# A Nanobody on the Acidic Face of a DUF5348 Domain

## The starting complex

The target is a bacterial DUF5348 domain-containing protein, and the binder is a nanobody, a single antibody domain that reaches its partner mainly through three loops, CDR1, CDR2 and CDR3. Residues are numbered sequentially along each chain, not by an antibody scheme.

Target sequence: MQPLLQPLRIPAGWLVQYNNGLYEIDPNPELVPEADGWWIFKEDMLTLWHERHNRLLDVGWYPEGNLEEGHYGLVMYEGDFTGELLYEFKTRDRTVLVAEIERLLWEVSCT

Starting binder sequence: QVKLEESGGGSVQTGGSLRLTCAASGRTSSIKIMGWFRQAPGKEREFVSGITLSRGLTGYADSVKGRFTISRDNAKNTVDLQMNSLKPEDTAIYYCAAKLTSYLRFRPETVDYWGQGTQVTVSS

Backbone model:
């Protein structure tokens, strides 16, 4: 049974390029079976693009599948994923991650 | 273990087109990013284009934007680089590259596997 996607408040101006991997489930090794880590906590979680400001926001879990020592990585690039890295944030806390995602999205939209 | 083989290089006149193909074999399910770098005589290897295999996100060096298009075929484990409006400045050995994580930027020092390279020559 696949967990539900994490709800996000995405302001106008952002296009969803990928939203099939950030689930509403915490990276707790005691609650997530080890066999499920590779598909629940993977590098491909969320990708958003702001056309007007040409910003790409990307979220993944690194190293992929490693619940014990991995973390969410939140990055923002100028242009595309090979562009200049404008911002990087790491956390293991899903609530902190969501708050930071939403903060960055609003910051770009209000500029 | 991953092996990368390039094909499609050659000579064309300015304004011409070429299509490069990189075929991956081995443990291809571990590859997250594939793409192309190039090296002209006397210069360092530089990024050209990259694509994320799962999501299909693309990126391009400024010098090739609008002229080159990268695409993937995950069923065949190939990545193509369609090069249009070629200029003499595009003359280089083109290297296929593969990276096993999408973490960190796609740069020569973070590449996990390289192809042997294919020559592209653009004459005036």
């Amino acid at each position: 049974m696949q967990p539900l996607l994490q709800p996000l408040r995405i302001p106008a101006g952002w296009l969803v390029q990928y939203n099939n991997g950030l689930y509403e489930i915490d990276p707790n090794p005691e609650l997530v079976p080890e066999a499920d880590g590779w598909w629940i906590f993977k590098e491909d979680m969320l990708t958003l693009w702001h056309e007007r400001h040409n910003r790409l926001l990307d979220v993944g879990w690194y190293p992929e599948g490693n619940l014990e020592e991995g973390h969410y990585g939140l990055v923002m690039y100028e242009g595309d994923f090979t562009g200049e890295l404008l911002y990087e944030f790491k956390t293991r806390d899903r609530t902190v991650l969501v708050a930071e995602i939403e903060r960055l999205l609003w910051e770009v939209s209000c500029t | 273990q991953v092996k990368l083989e390039e094909s499609g290089g050659g000579s064309v006149q300015t304004g011409g087109s070429l299509r490069l193909t990189c075929a991956a074999s081995g443990r291809t399910s571990s590859i997250k990013i594939m793409g192309w770098f190039r090296q002209a005589p006397g210069k360092e290897r530089e990024f050209v284009s990259g694509i994320t295999l799962s999501r299909g996100l693309t990126g391009y060096a400024d010098s090739v934007k609008g002229r080159f298009t990268i695409s993937r075929d995950n069923a065949k484990n190939t990545v193509d680089l369609q090069m249009n409006s070629l200029k003499p400045e595009d003359t280089a050995i083109y290297y296929c590259a593969a990276k096993l994580t999408s973490y960190l930027r796609f740069r020569p020092e973070t590449v996990d596997y390289w192809g042997q390279g294919t020559q592209v020559t653009v004459s005036s």

In the starting model, the nanobody sits on a strongly acidic face of the target. From CDR1, K32 lies against E43 and forms a salt bridge with E64, while I33 rests on F81. From CDR2, R55 forms salt bridges with the target's D44 and D58, hydrogen-bonds to T47 and lies along Y18. Its neighbor S54 hydrogen-bonds to D44, L57 covers Q17 and T47, and T52 touches F81. CDR3 brings T101 and S102 to E43, and places Y103 against Y62 and H71, within hydrogen-bonding distance of E88 and K90. Two framework residues complete the contact: F47 meets T82, and the backbone of Y60 bonds to D80.

Each step below makes one substitution in the parent sequence, meaning the best design so far. The structures, and every gain, loss or null result, are calculated, not measured.

## CDR2 and the CDR3 tyrosine

Step 1 substitutes G50Q in CDR2, and predicted affinity is much lower, so the parent sequence stays as it is. G50 has only a slight contact with the target's F81, and Q50 does no better. Around it, I33 loses its contact with F81 and the backbone of Y60 loses its hydrogen bond to D80, while Y103 gains a contact with K90. A likely reason is that glutamine's polar side chain has little to offer the aromatic ring of F81.

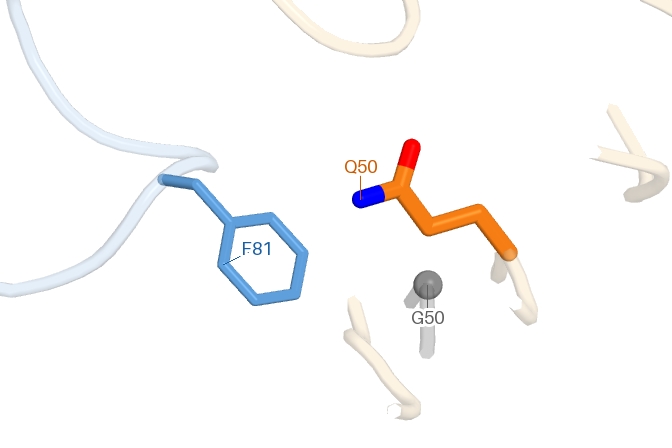
Close-up of G50Q, with the old side chain in gray, the new one in orange and the target's F81 in blue. The close-ups each come from a single predicted structure, whose polar contacts are dashed; only those that persist from model to model count as bonds in the text.

Step 2 substitutes Y103H in CDR3. The change is computed to be strongly unfavorable and is not carried forward. Y103 lies against the target's Y62 and H71 and hydrogen-bonds to E88 and K90; H103 keeps only the contact with Y62. Histidine is also aromatic, but it is smaller and lacks tyrosine's hydroxyl group, which probably explains much of the loss.

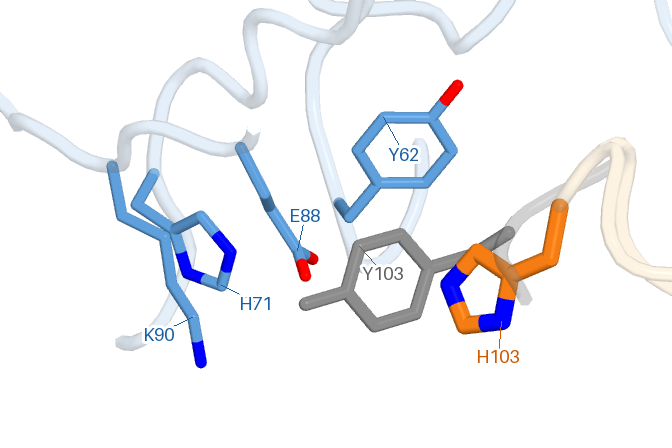
Close-up of Y103H, with the target's Y62, H71, E88 and K90.

Step 3 substitutes R55K in CDR2, and it is predicted to strengthen binding. K55 enters the parent sequence. The modelled contacts are the same before and after: either residue lies against the target's Y18 and D44, forms salt bridges with D44 and D58, and hydrogen-bonds to T47. The retained positive charge plausibly explains why lysine is tolerated, but the contacts do not show why it should be better than arginine.

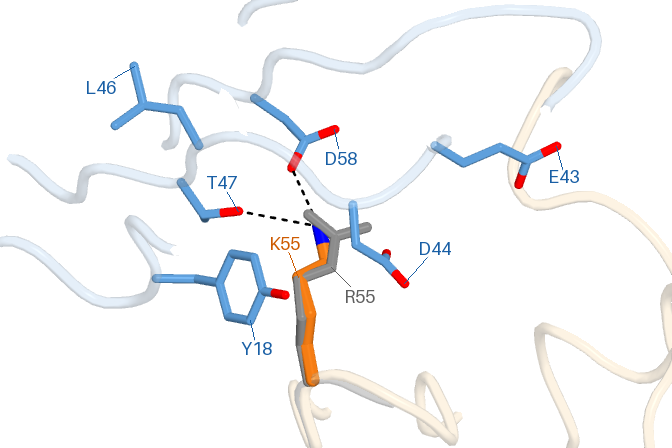
Close-up of R55K, with the target's Y18, E43, D44, L46, T47 and D58.

## The CDR3 arm and CDR1

Step 4 substitutes R105Y in CDR3, and computed binding goes down; R105 is kept. The arginine side chain hydrogen-bonds to the target's backbone at G83 and lies against E84. Y105 turns to Y77 and L85 instead, and Y103 loses its hydrogen bond to K90. The new aromatic contacts apparently do not make up for the loss of a positively charged, hydrogen-bonding side chain beside an acidic residue.

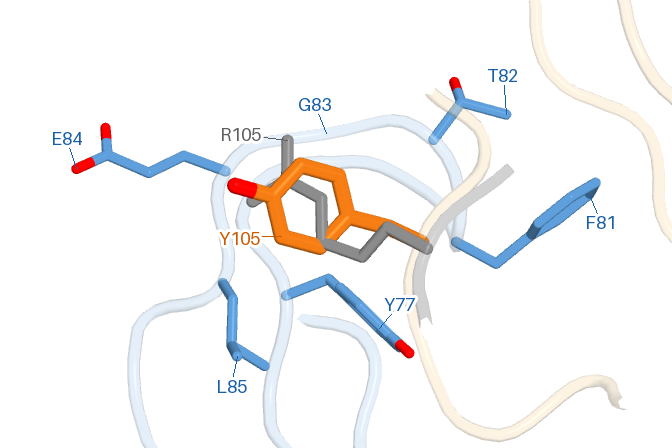
Close-up of R105Y, with the target's Y77, F81, T82, G83, E84 and L85.

Step 5 substitutes S102I in CDR3. The modelled interaction gets much weaker, and the parent sequence does not change. S102 bonds to the target's E43 twice, through its backbone and through its side chain. I102 keeps the backbone bond and adds contacts with E43 and Y62, but its side chain cannot hydrogen-bond; Y103 also loses its bond to K90. The simplest inference is that a purely hydrophobic side chain suits the charged E43 poorly.

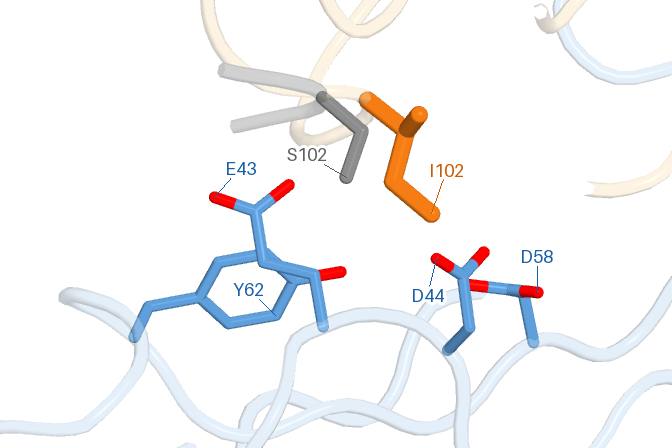
Close-up of S102I, with the target's E43, D44, D58 and Y62.

Step 6 substitutes I33A in CDR1, which is predicted to weaken binding, and I33 remains. The isoleucine rests on the target's F81, whereas A33 has no lasting contact with the target. Nearby, R105 picks up a contact with T82 and F106 one with F81, while the bond from Y103 to K90 is lost. Alanine is probably too small to replace the hydrophobic surface that isoleucine offers to F81.

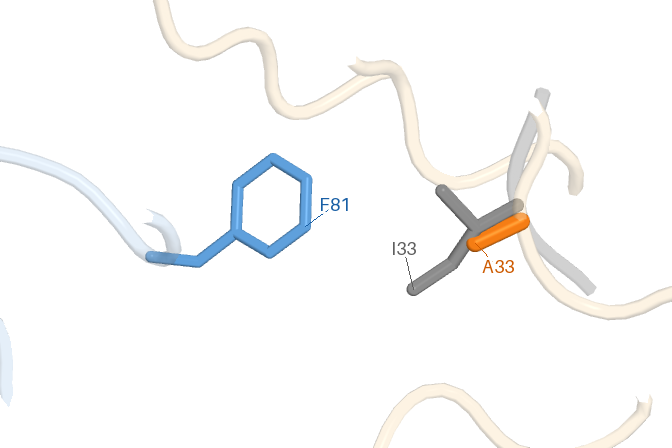
Close-up of I33A, with the target's F81.

## CDR2 beside F81, CDR3 beside E43 and Y77

Step 7 returns to position 50 with G50Y, and this time predicted affinity is higher; Y50 joins K55 in the parent sequence. Where glycine hardly reaches F81, the tyrosine covers the target's D80, F81 and T82. Other contacts shift too: K32 gains a salt bridge with D44, S102 a hydrogen bond to Y62, and F106 a backbone-to-backbone bond with F81, while I33 leaves F81 and Y103 loses K90. A large aromatic side chain is a natural match for F81, although the model cannot separate its direct contribution from these wider shifts.

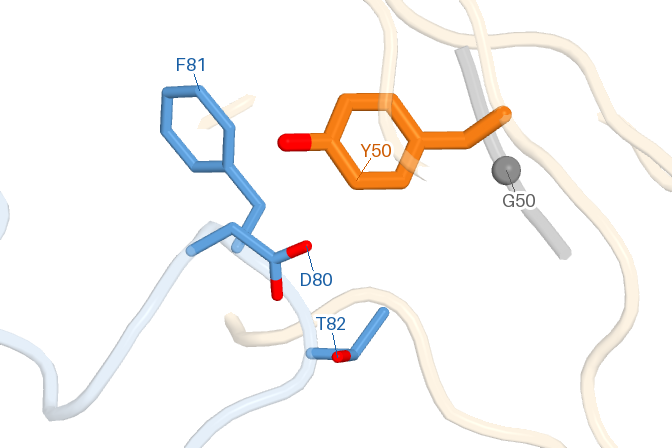
Close-up of G50Y, with the target's D80, F81 and T82.

Step 8 substitutes T101Y in CDR3, and it is computed to be unfavorable, so T101 stays. The threonine hydrogen-bonds to the target's E43. Y101 gives up that bond and lies against Y62, and the side chain of S102 loses its own bond to E43. The added aromatic contact seems not to repay the lost polar contacts with an acidic residue.

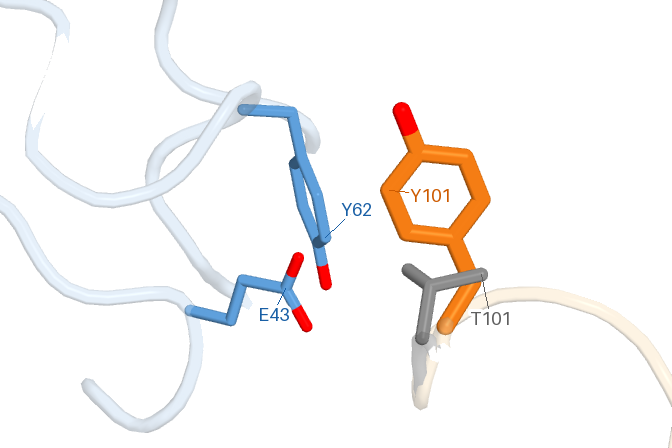
Close-up of T101Y, with the target's E43 and Y62.

Step 9 substitutes L104M in CDR3 and leaves computed binding essentially level; the parent sequence keeps L104. Both side chains only graze the target's Y77, and no other contact changes. Exchanging one hydrophobic residue for another of similar size, at a place with so little contact, would be expected to matter little.

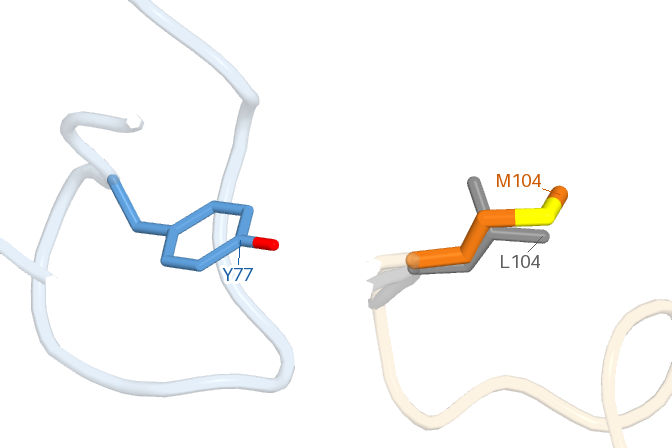
Close-up of L104M, with the target's Y77.

## Around D44, Y62 and F81

Step 10 substitutes K55H in CDR2, and predicted affinity is much lower. K55 stays in place. The lysine holds salt bridges with the target's D44 and D58, a hydrogen bond to T47 and contacts with Y18 and D44; of all these, H55 keeps only the contact with Y18. S54 moves against D44, but K32 loses its salt bridge there and S102 its bond to Y62. Histidine is shorter than lysine and mostly uncharged at neutral pH, so it is a poor substitute between two aspartates.

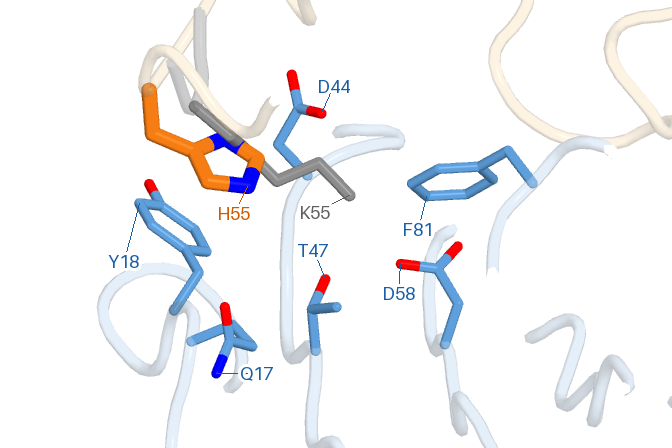
Close-up of K55H, with the target's Q17, Y18, D44, T47, D58 and F81.

Step 11 substitutes S102T in CDR3, with no meaningful difference in predicted affinity, and the serine is retained. T102 reproduces the contacts of S102: the backbone bond to the target's E43 and the side-chain bonds to E43 and Y62. Both residues carry a hydroxyl group, which is probably why the exchange is neutral.

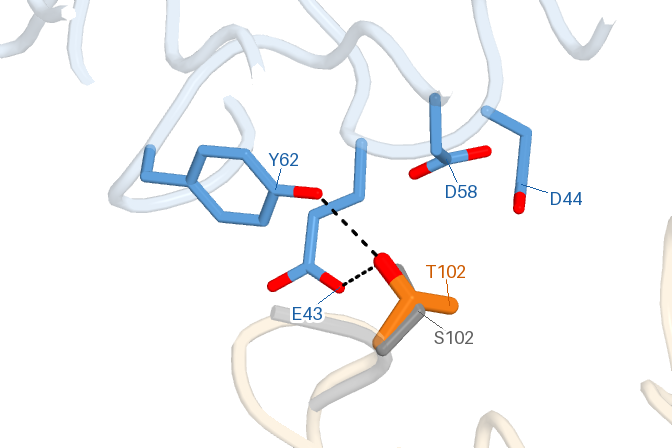
Close-up of S102T, with the target's E43, D44, D58 and Y62.

Step 12 substitutes Y50N in CDR2. It is predicted to weaken binding severely, and Y50 remains in the parent sequence. The tyrosine's broad contact with the target's D80, F81 and T82 shrinks to a light touch on T82. Further away, K32 leaves E43, R105 leaves E84, and F106 loses its backbone bond with F81. Asparagine is small and polar, and so presumably cannot replace the aromatic surface.

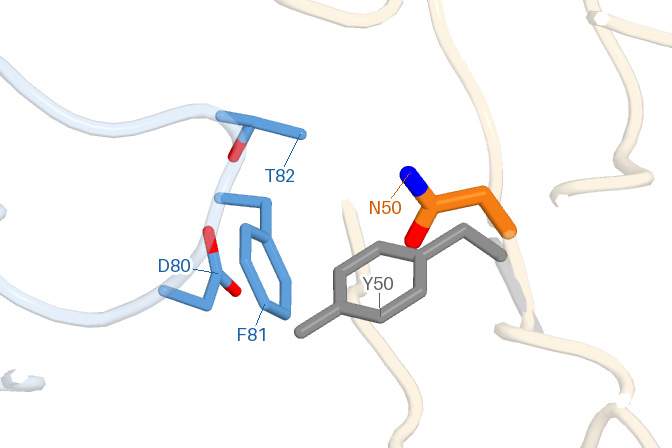
Close-up of Y50N, with the target's D80, F81 and T82.

Step 13 substitutes L104W in CDR3, and the modelled interaction is about as strong as before; L104 is kept. Even the much larger tryptophan makes only slight contact with the target's Y77, and the other contacts hold. The side chain at this position appears to lie largely outside the interface.

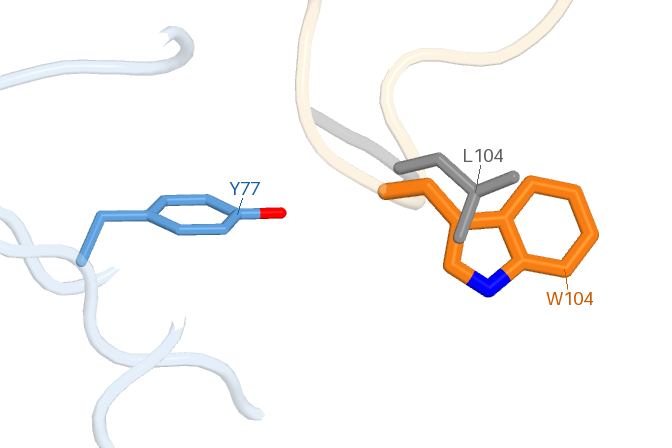
Close-up of L104W, with the target's Y77.

## The loop tips near D44 and E43

Step 14 substitutes S54G in CDR2, and computed binding goes up. G54 joins Y50 and K55 in the parent sequence. The contacts alone would suggest the opposite: the hydrogen bond from S54 to the target's D44 disappears, leaving glycine a faint contact with Y18 and D44. K32 and K55 both lose their salt bridges with D44, and R105 leaves E84. Nothing in the modelled contacts explains the gain.

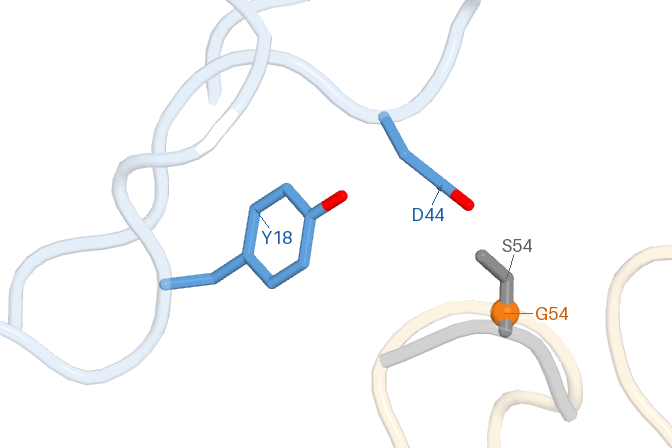
Close-up of S54G, with the target's Y18 and D44.

Step 15 tries S102T again, now alongside G54, and predicted affinity again barely moves; S102 stays. As before, threonine keeps the backbone bond to the target's E43 and the side-chain bonds to E43 and Y62. The neutral result therefore holds in both settings, consistent with the shared hydroxyl group being what counts.

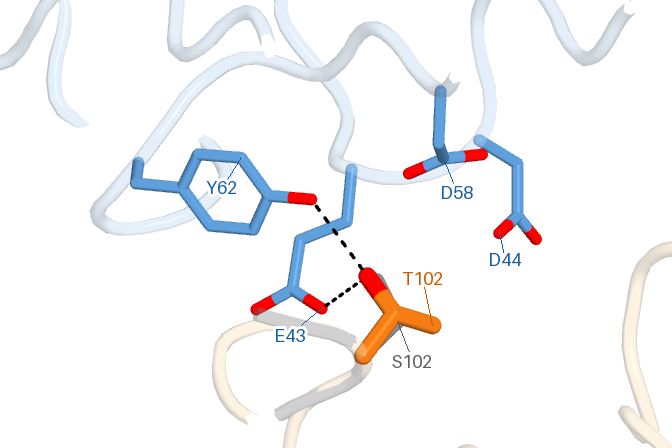
Close-up of S102T in the parent sequence carrying G54, with the target's E43, D44, D58 and Y62.

Step 16 substitutes K55Q in CDR2, which is computed to be unfavorable, and K55 is retained. Q55 still lies against the target's Y18 and D44 and hydrogen-bonds to D44 and T47, but the salt bridge with D58 is gone. Since most of the other contacts survive, the missing positive charge is the likeliest cause.

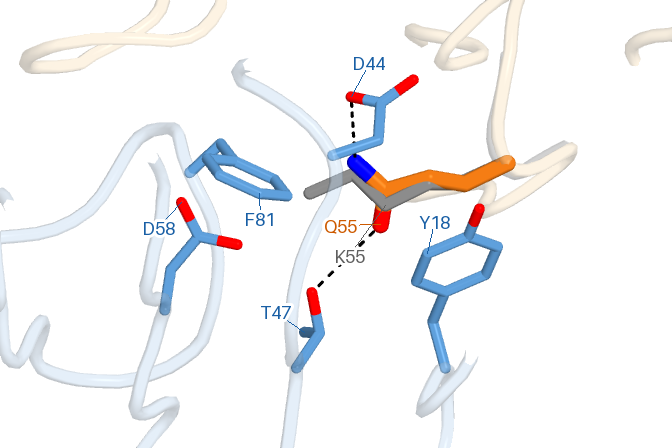
Close-up of K55Q, with the target's Y18, D44, T47, D58 and F81.

Step 17 substitutes K32H in CDR1, and computed binding is practically unchanged, so K32 remains. H32 still lies against the target's E43 and exchanges the salt bridge with E64 for a hydrogen bond. R105 regains E84, while R107 loses its side-chain bond to the backbone of T82. Keeping a polar link to E64 may be enough here.

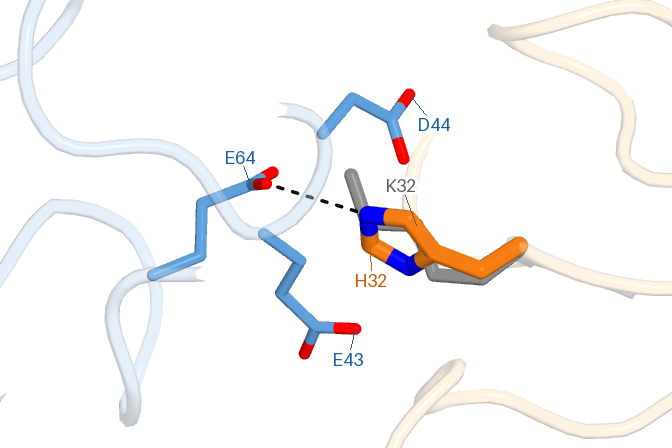
Close-up of K32H, with the target's E43, D44 and E64.

The best design overall is thus the starting sequence with R55K, G50Y and S54G, and its predicted affinity is far higher than that of the start.

Best binder sequence: QVKLEESGGGSVQTGGSLRLTCAASGRTSSIKIMGWFRQAPGKEREFVSYITLGKGLTGYADSVKGRFTISRDNAKNTVDLQMNSLKPEDTAIYYCAAKLTSYLRFRPETVDYWGQGTQVTVSS

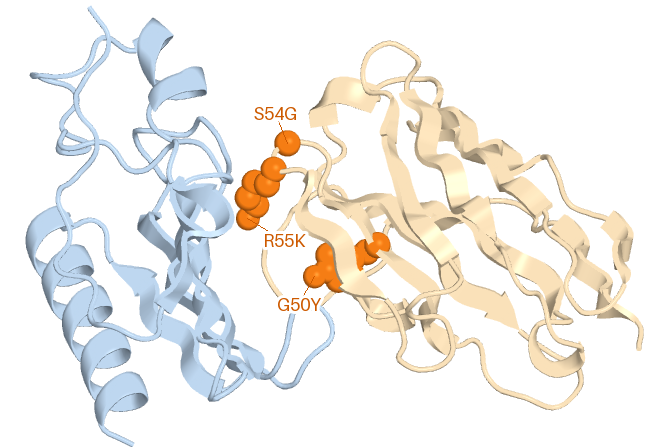
The whole complex of the best design, with the target in pale blue, the binder in pale orange and the side chains that differ from the start as orange spheres.

## What this target wants from a binder

The predictions favor a binder that answers the target's acidic residues with positive charge and hydroxyl groups, and F81 with an aromatic side chain. Position 55 needs a full positive charge near D44 and D58: lysine is predicted to be best, arginine somewhat behind, and glutamine and histidine are both unfavorable. Position 50 calls for a large aromatic residue over D80, F81 and T82. Tyrosine serves there, while glutamine and asparagine are computed to cost a great deal.

In CDR3, position 102 needs a small side chain with a hydroxyl group facing E43 and Y62; serine and threonine are equivalent, and isoleucine is to be avoided. T101 is best left as a small hydrogen-bonding residue, Y103 as tyrosine, and R105 as arginine, though each rests on a single tested alternative. In CDR1, position 32 accepts lysine or histidine beside E43 and E64. I33 is favored over alanine, but that test precedes Y50, which takes over the contact with F81, so its present value is uncertain.

Glycine at position 54 is predicted to help for reasons the contacts do not reveal, a reminder that a lost hydrogen bond need not mean weaker predicted binding. Position 104 offers little to gain, since leucine, methionine and tryptophan perform alike. F47, T52 and L57 also touch the target but remain untested.